# Minibinder variants against peptide deformylase

The target is peptide deformylase.

Target sequence: MTIQPVRLFGDPILRARAAEVETFDQQVRQLVTDLTDTMYESGGVGMAAPQIGVGLRVFVYDTGDARGHLINPEFEVDGDETQTGPEGCLSIPGVREDVTRAMAVRARGVDMTGAPVEFRAEGLLARCVQHETDHLDGVLFLQRLEPALRKEAMRTIRESSWFTAGITVVPAAEIGGRKRADASGRGR

Starting binder sequence: MKEFYERVKAVIEMEDLAEIRKEMFSLVDYWDKNPEEFVDPMMYALMAFLYYYMDDEDDPKNTFDESDKKFVGEFLKDFVEQYDKVYNQ

Structure prediction before any mutation:
Amino acid sequence: MTIQPVRLFGDPILRARAAEVETFDQQVRQLVTDLTDTMYESGGVGMAAPQIGVGLRVFVYDTGDARGHLINPEFEVDGDETQTGPEGCLSIPGVREDVTRAMAVRARGVDMTGAPVEFRAEGLLARCVQHETDHLDGVLFLQRLEPALRKEAMRTIRESSWFTAGITVVPAAEIGGRKRADASGRGR
Amino acid sequence: MKEFYERVKAVIEMEDLAEIRKEMFSLVDYWDKNPEEFVDPMMYALMAFLYYYMDDEDDPKNTFDESDKKFVGEFLKDFVEQYDKVYNQ
């Protein structure tokens, strides 16, 4: 089964710094497949390995215009322009808030074969690279919010059924179902 | 964990906003630096919540008012309840 359970806010793995991938074997290729399939099942545009319980520096993405994965990612902000717009996180169901990010980044790392990858991203892809790289450093988008928005998001989390029930792991389909019930949300 | 629990109970009884704010940052910092002590998943999640709620002590926009005191206090009471359930029941 390549679709994996998703870890939610409160799981310690989401706070941990993920480890570099050093061996590029079938396990890494399977991880990329698992992340990709889980991302689609949960309705996201990106997914980082800690979100499925794997502490490795790997993320996948599909923004519509660009699809791929990046291992041991780094990025540099490209220019001074910023963008402000809604972000959500598959690991924090039901929360969306405006986040300010760099408009463009230069991303680099390796693919699942260990071959070098380098690209410039802007707009949604740049937002995704920044968001997913944060996950690998144990950073949630909540930490990128202005204080008032952060407190709003935290109140929403407090009122969420998964949080009040103490649930920190859910099937990916449950997240995808929540997004369909919300009708107007854009997920991550 | 017993000493931390007593500190949490003490904050619940505090009235001064500046004192509460100071102690809250100390509590979440302790949790962040000693995560292995928080083996109960619910207690861990409650502290994670408070950590993100308190956020950056040095951000001048990150104020702490009566609404914050009330909201944080509710979480601290939840922590005490969970602690009692796990360790005192």

All structures and changes in binding described here are computational predictions, not experimental observations.

Variant 1. Y44W+K61W leaves predicted affinity about the same. In binder helix 3, Tyr44 rests against the target's Gly10 and Pro12, and the larger tryptophan also reaches Asp11 and Arg15. In a binder loop, Trp61 trades the lysine's salt bridge with target Glu146 for a glancing contact with Pro147. The effects may cancel, or both may be small. The starting design remains the parent sequence.

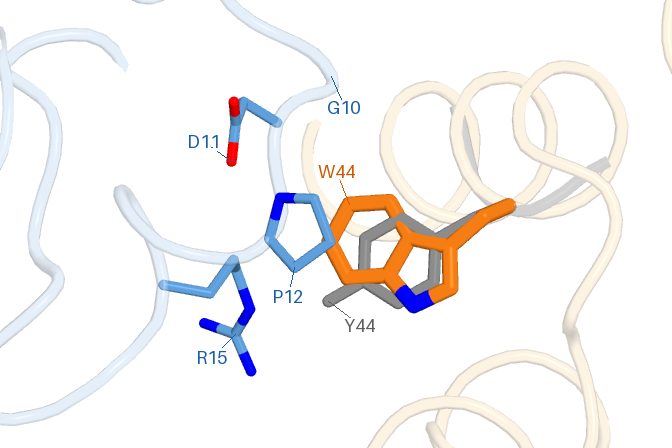
Y44W beside target Gly10, Asp11, Pro12 and Arg15, with the old side chain in gray, the new one in orange and target residues in blue. The close-ups each come from a single predicted structure, whose polar contacts are dashed; a bond that most other predictions lack is treated as absent in the text.

Variant 2. Y51W is expected to neither help nor hurt. Tyr51, in binder helix 3, lies against target Arg15, whereas tryptophan lies against Gln143. Binder Tyr53 also gains a hydrogen bond to target Arg155, but the rearrangement brings no clear benefit and the mutation is dropped.

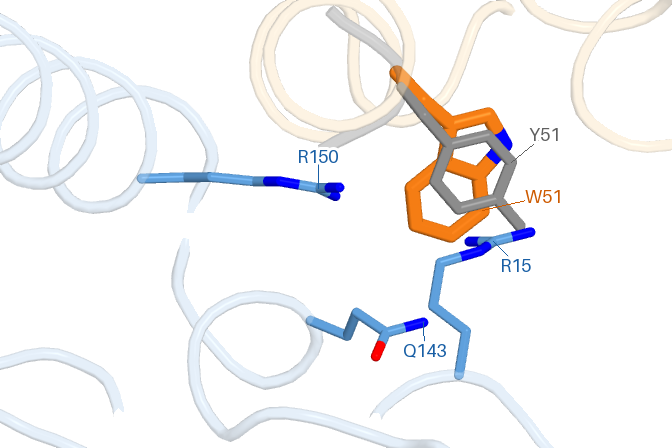
Y51W with target Arg15, Gln143 and Arg150.

Variant 3. With Y52D, predicted affinity falls. Tyr52, in binder helix 3, nestles among the target's Phe9, Arg15, Leu140, Leu142, Gln143 and Met154. Aspartate keeps the Met154 contact and a backbone hydrogen bond to Arg150, and forms a salt bridge with Arg15, but loses the remaining packing. A charge pair seems a poor exchange for an aromatic ring in this largely nonpolar site, so Tyr52 stays.

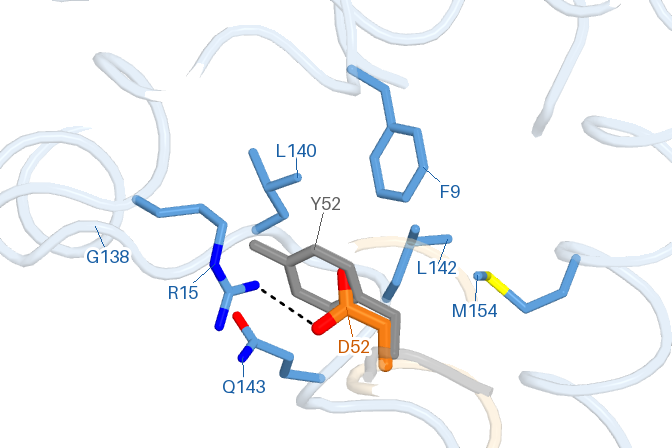
Y52D among target Phe9, Arg15, Leu140, Leu142, Gln143 and Met154.

Variant 4. F75Y makes no real difference to predicted affinity. Either ring at this position in binder helix 4 contacts target Arg158 and Phe163, and the added hydroxyl finds no hydrogen bond with the target. Elsewhere, binder Tyr44 loses contact with target Gly10. The parent sequence keeps Phe75.

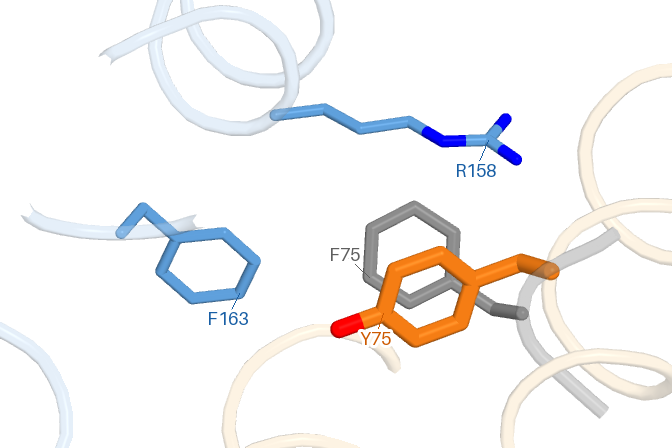
F75Y next to target Arg158 and Phe163.

Variant 5. Predicted affinity holds steady with Y44F+L46I, both in binder helix 3. Without the hydroxyl, residue 44 still meets target Pro12 but no longer Gly10. Leu46 only grazes target Phe163, and isoleucine makes no lasting contact. Binder Tyr52 also slips away from target Leu142. These losses appear to cost little, and neither mutation is kept.

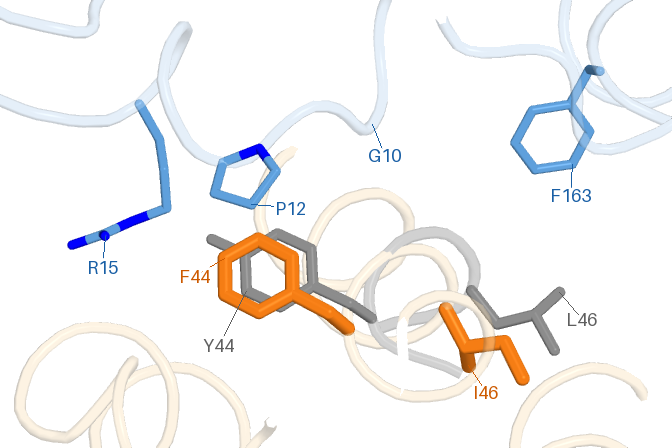
Y44F+L46I with target Gly10, Pro12, Arg15 and Phe163.

Variant 6. M42D is predicted to be neutral. Met42, in binder helix 3, brushes the target from Phe163 to Gly166, so there is probably little to lose when the shorter, charged aspartate makes no stable contact. A salt bridge appears between binder Glu74 and target Arg158 without a net gain, and Met42 stays.

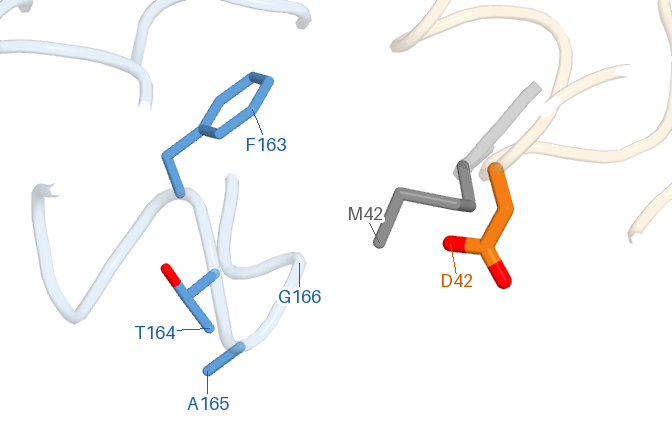
M42D near target Phe163, Thr164, Ala165 and Gly166.

Variant 7. For Y52K, predicted affinity falls sharply. The binder can no longer be placed reliably on the target, so no contacts can be assigned to the lysine. As with aspartate, the likely problem is that a charged side chain cannot replace the ring against target Phe9, Leu140, Leu142 and Met154. Repulsion from target Arg15 and Arg150 may explain why a positive charge fares especially badly. The mutation is discarded.

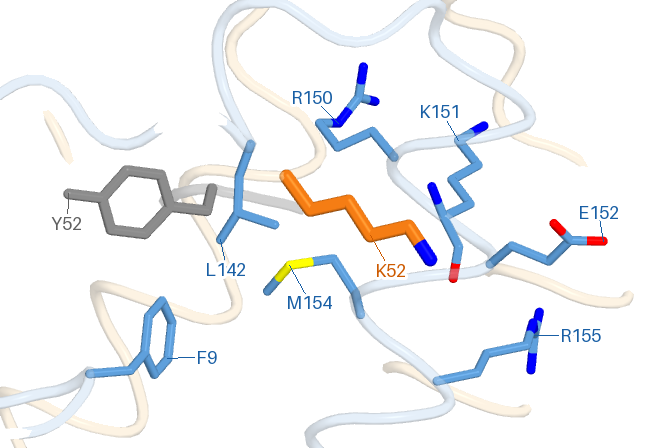
Y52K laid onto the parent's pose, with target Phe9, Leu142, Arg150, Lys151 and Met154.

Variant 8. S67Q leaves predicted affinity where it is. Ser67, in binder helix 4, hydrogen-bonds to target Arg155, while the longer glutamine finds no consistent partner on the target. That bond appears dispensable, but removing it offers nothing, and serine is retained.

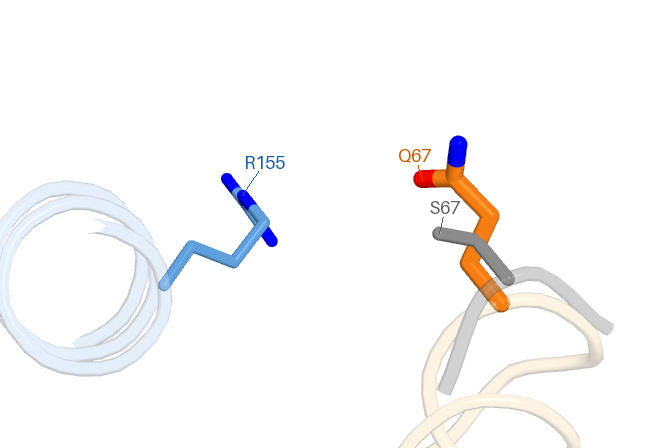
S67Q beside target Arg155.

Variant 9. No appreciable change in affinity is expected from D32E+T63S. Glutamate preserves the salt bridge from binder helix 2 to target Arg15. Loop residue 63 holds target Lys151 through a backbone hydrogen bond, which survives the loss of threonine's methyl group. Neither of these conservative mutations is carried forward.

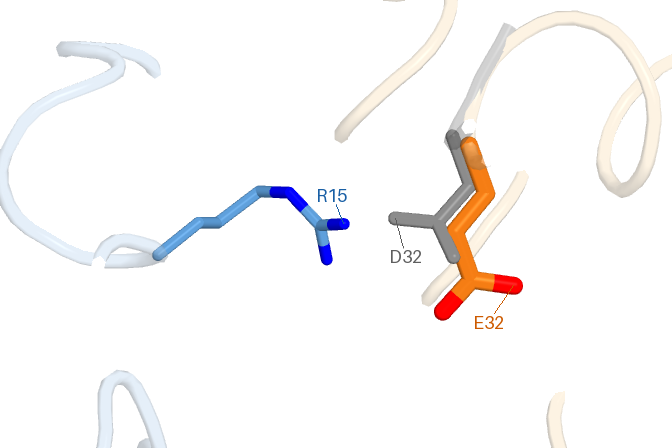
D32E beside target Arg15.

Variant 10. With F49I, predicted affinity rises. Phe49, in binder helix 3, sits against target Phe9, Met154, Ile157, Arg158 and Phe163, and isoleucine keeps all but Arg158. Binder Ala45 now reaches target Phe163, Ala48 reaches Phe9, and Tyr52 hydrogen-bonds to Arg15, although binder Tyr53 and Asn62 lose their hydrogen bonds to target Arg150. A smaller nonpolar side chain may let the helix settle more closely onto this hydrophobic patch. This variant becomes the parent sequence.

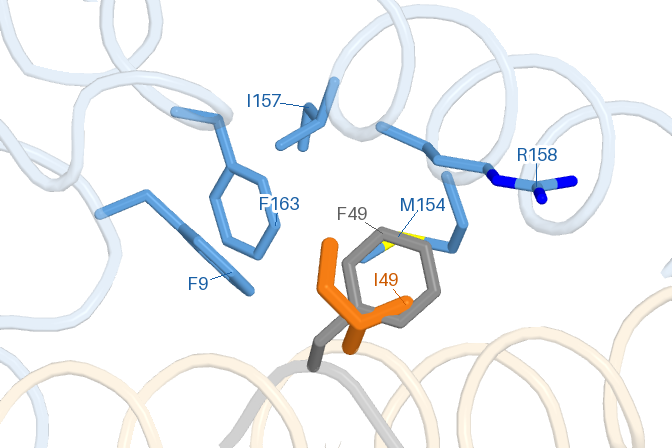
F49I among target Phe9, Met154, Ile157, Arg158 and Phe163.

Variant 11. F75Y, now made alongside Ile49, is expected to hurt badly. Binder Phe75 contacts target Arg158 and Phe163 in the parent, but the variant has no dependable bound arrangement, so its contacts cannot explain the drop. The same mutation is neutral in variant 4, which suggests that the packing around Ile49 leaves less room for a hydroxyl. Phe75 is kept.

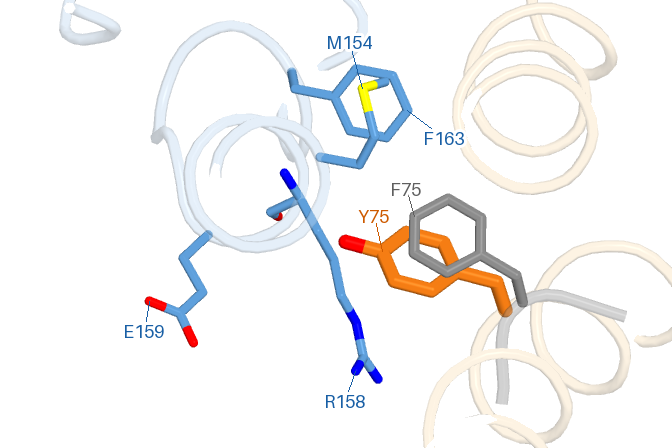
F75Y laid onto the parent's pose, with target Met154, Arg158, Glu159 and Phe163.

Variant 12. M42S+E74D has little effect on predicted affinity. Serine gives up Met42's faint contacts around target Phe163. In binder helix 4, Glu74 lies against target Arg158 and forms a salt bridge with it, which the shorter aspartate does not maintain. That pairing seems unnecessary, perhaps because binder Asp78 can also pair with Arg158. The parent sequence is unchanged.

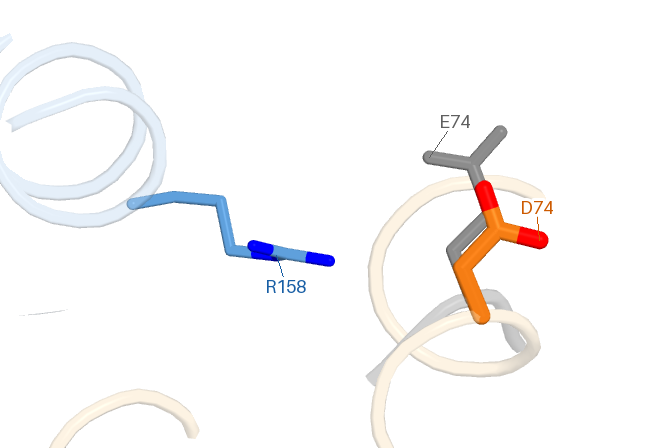
E74D beside target Arg158.

Variant 13. I49L+D55G is expected to help. Leucine keeps isoleucine's contacts with target Phe9, Met154, Ile157 and Phe163 and adds Arg158. In the binder loop, Gly55 loses the backbone hydrogen bond that Asp55 makes to target Arg150, but binder Tyr53 and Asn62 regain theirs, and Met42 settles against target Phe163. Leucine's shape may suit the patch better, or glycine may free the loop to adjust around Arg150. Neither is tested alone, so the credit cannot be divided. Both enter the parent sequence.

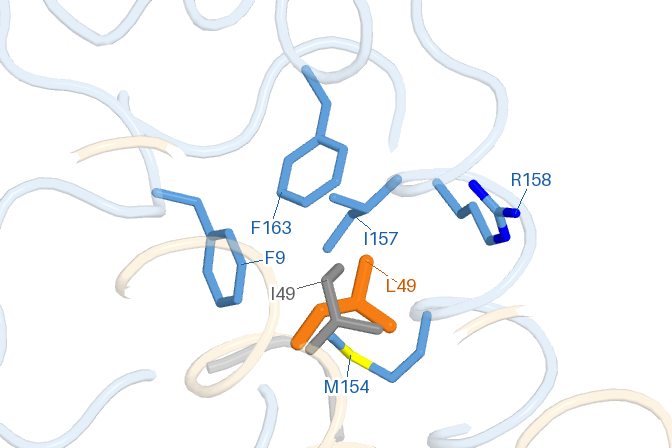
I49L among target Phe9, Met154, Ile157, Arg158 and Phe163.

Variant 14. Predicted affinity stays level with N62D+T63V. In the binder loop, residue 62 still touches target Pro147, and its hydrogen bond to Arg150 becomes a salt bridge. Val63 keeps the backbone hydrogen bond to target Lys151, as serine does in variant 9, so this side chain seems to matter little. Neither mutation is adopted.

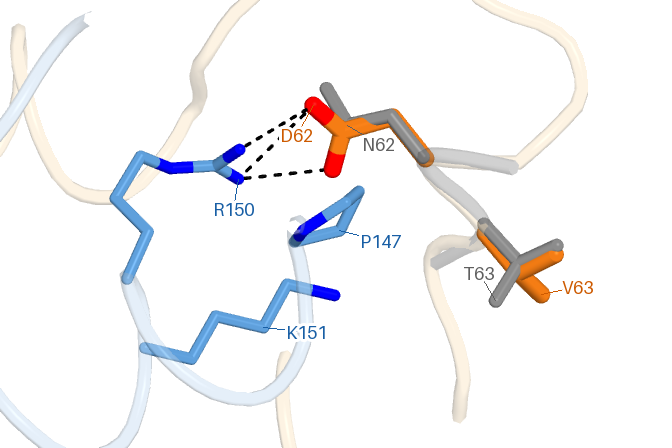
N62D+T63V with target Pro147, Arg150 and Lys151.

Variant 15. K61R gives about the same predicted affinity as the parent sequence. Arginine preserves the binder loop's salt bridge with target Glu146 and adds contact with Pro147. Together with variant 1, this suggests a tolerant position, and Lys61 stays.

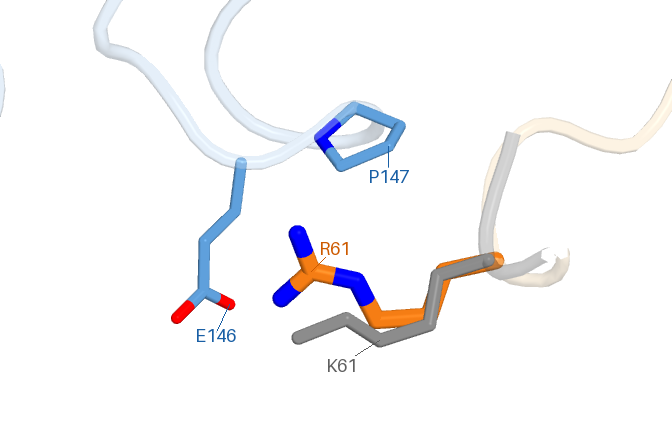
K61R beside target Glu146 and Pro147.

The best design overall is variant 13, which differs from the start by F49L+D55G. Its predicted affinity is far higher than the starting design's, and its interface is modelled with confidence.

Final binder sequence: MKEFYERVKAVIEMEDLAEIRKEMFSLVDYWDKNPEEFVDPMMYALMALLYYYMGDEDDPKNTFDESDKKFVGEFLKDFVEQYDKVYNQ

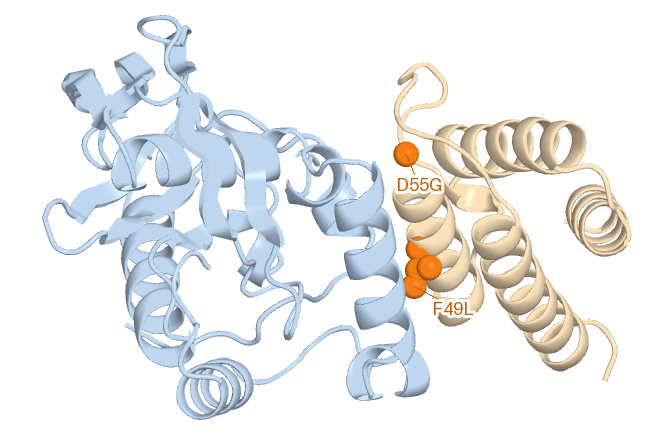
The final complex, with the target in pale blue, the binder in pale orange and the side chains that differ from the start as orange spheres.

The predictions favor a binder whose helix 3 covers the target's nonpolar surface through positions 49 and 52. Position 49 does best with a medium-sized aliphatic side chain facing target Phe9, Met154, Ile157 and Phe163: isoleucine outperforms phenylalanine, and leucine combined with Gly55 does better still. Position 52 favors tyrosine, whose ring lies against target Phe9, Leu140, Leu142 and Met154. In helix 4, phenylalanine is the safer choice at position 75, facing target Arg158 and Phe163.

Around this core, binder Asp32, Asp68 and Asp78 pair with target Arg15, Lys151 and Arg158, while binder Tyr52, Tyr53 and Asn62 hydrogen-bond to target Arg150. The mutations tried at binder positions 32, 42, 44, 46, 51, 61 to 63, 67 and 74 are tolerated but bring no predicted gain. The changes to avoid are a charged residue at 52 and tyrosine at 75 once position 49 is aliphatic, at least when it is isoleucine.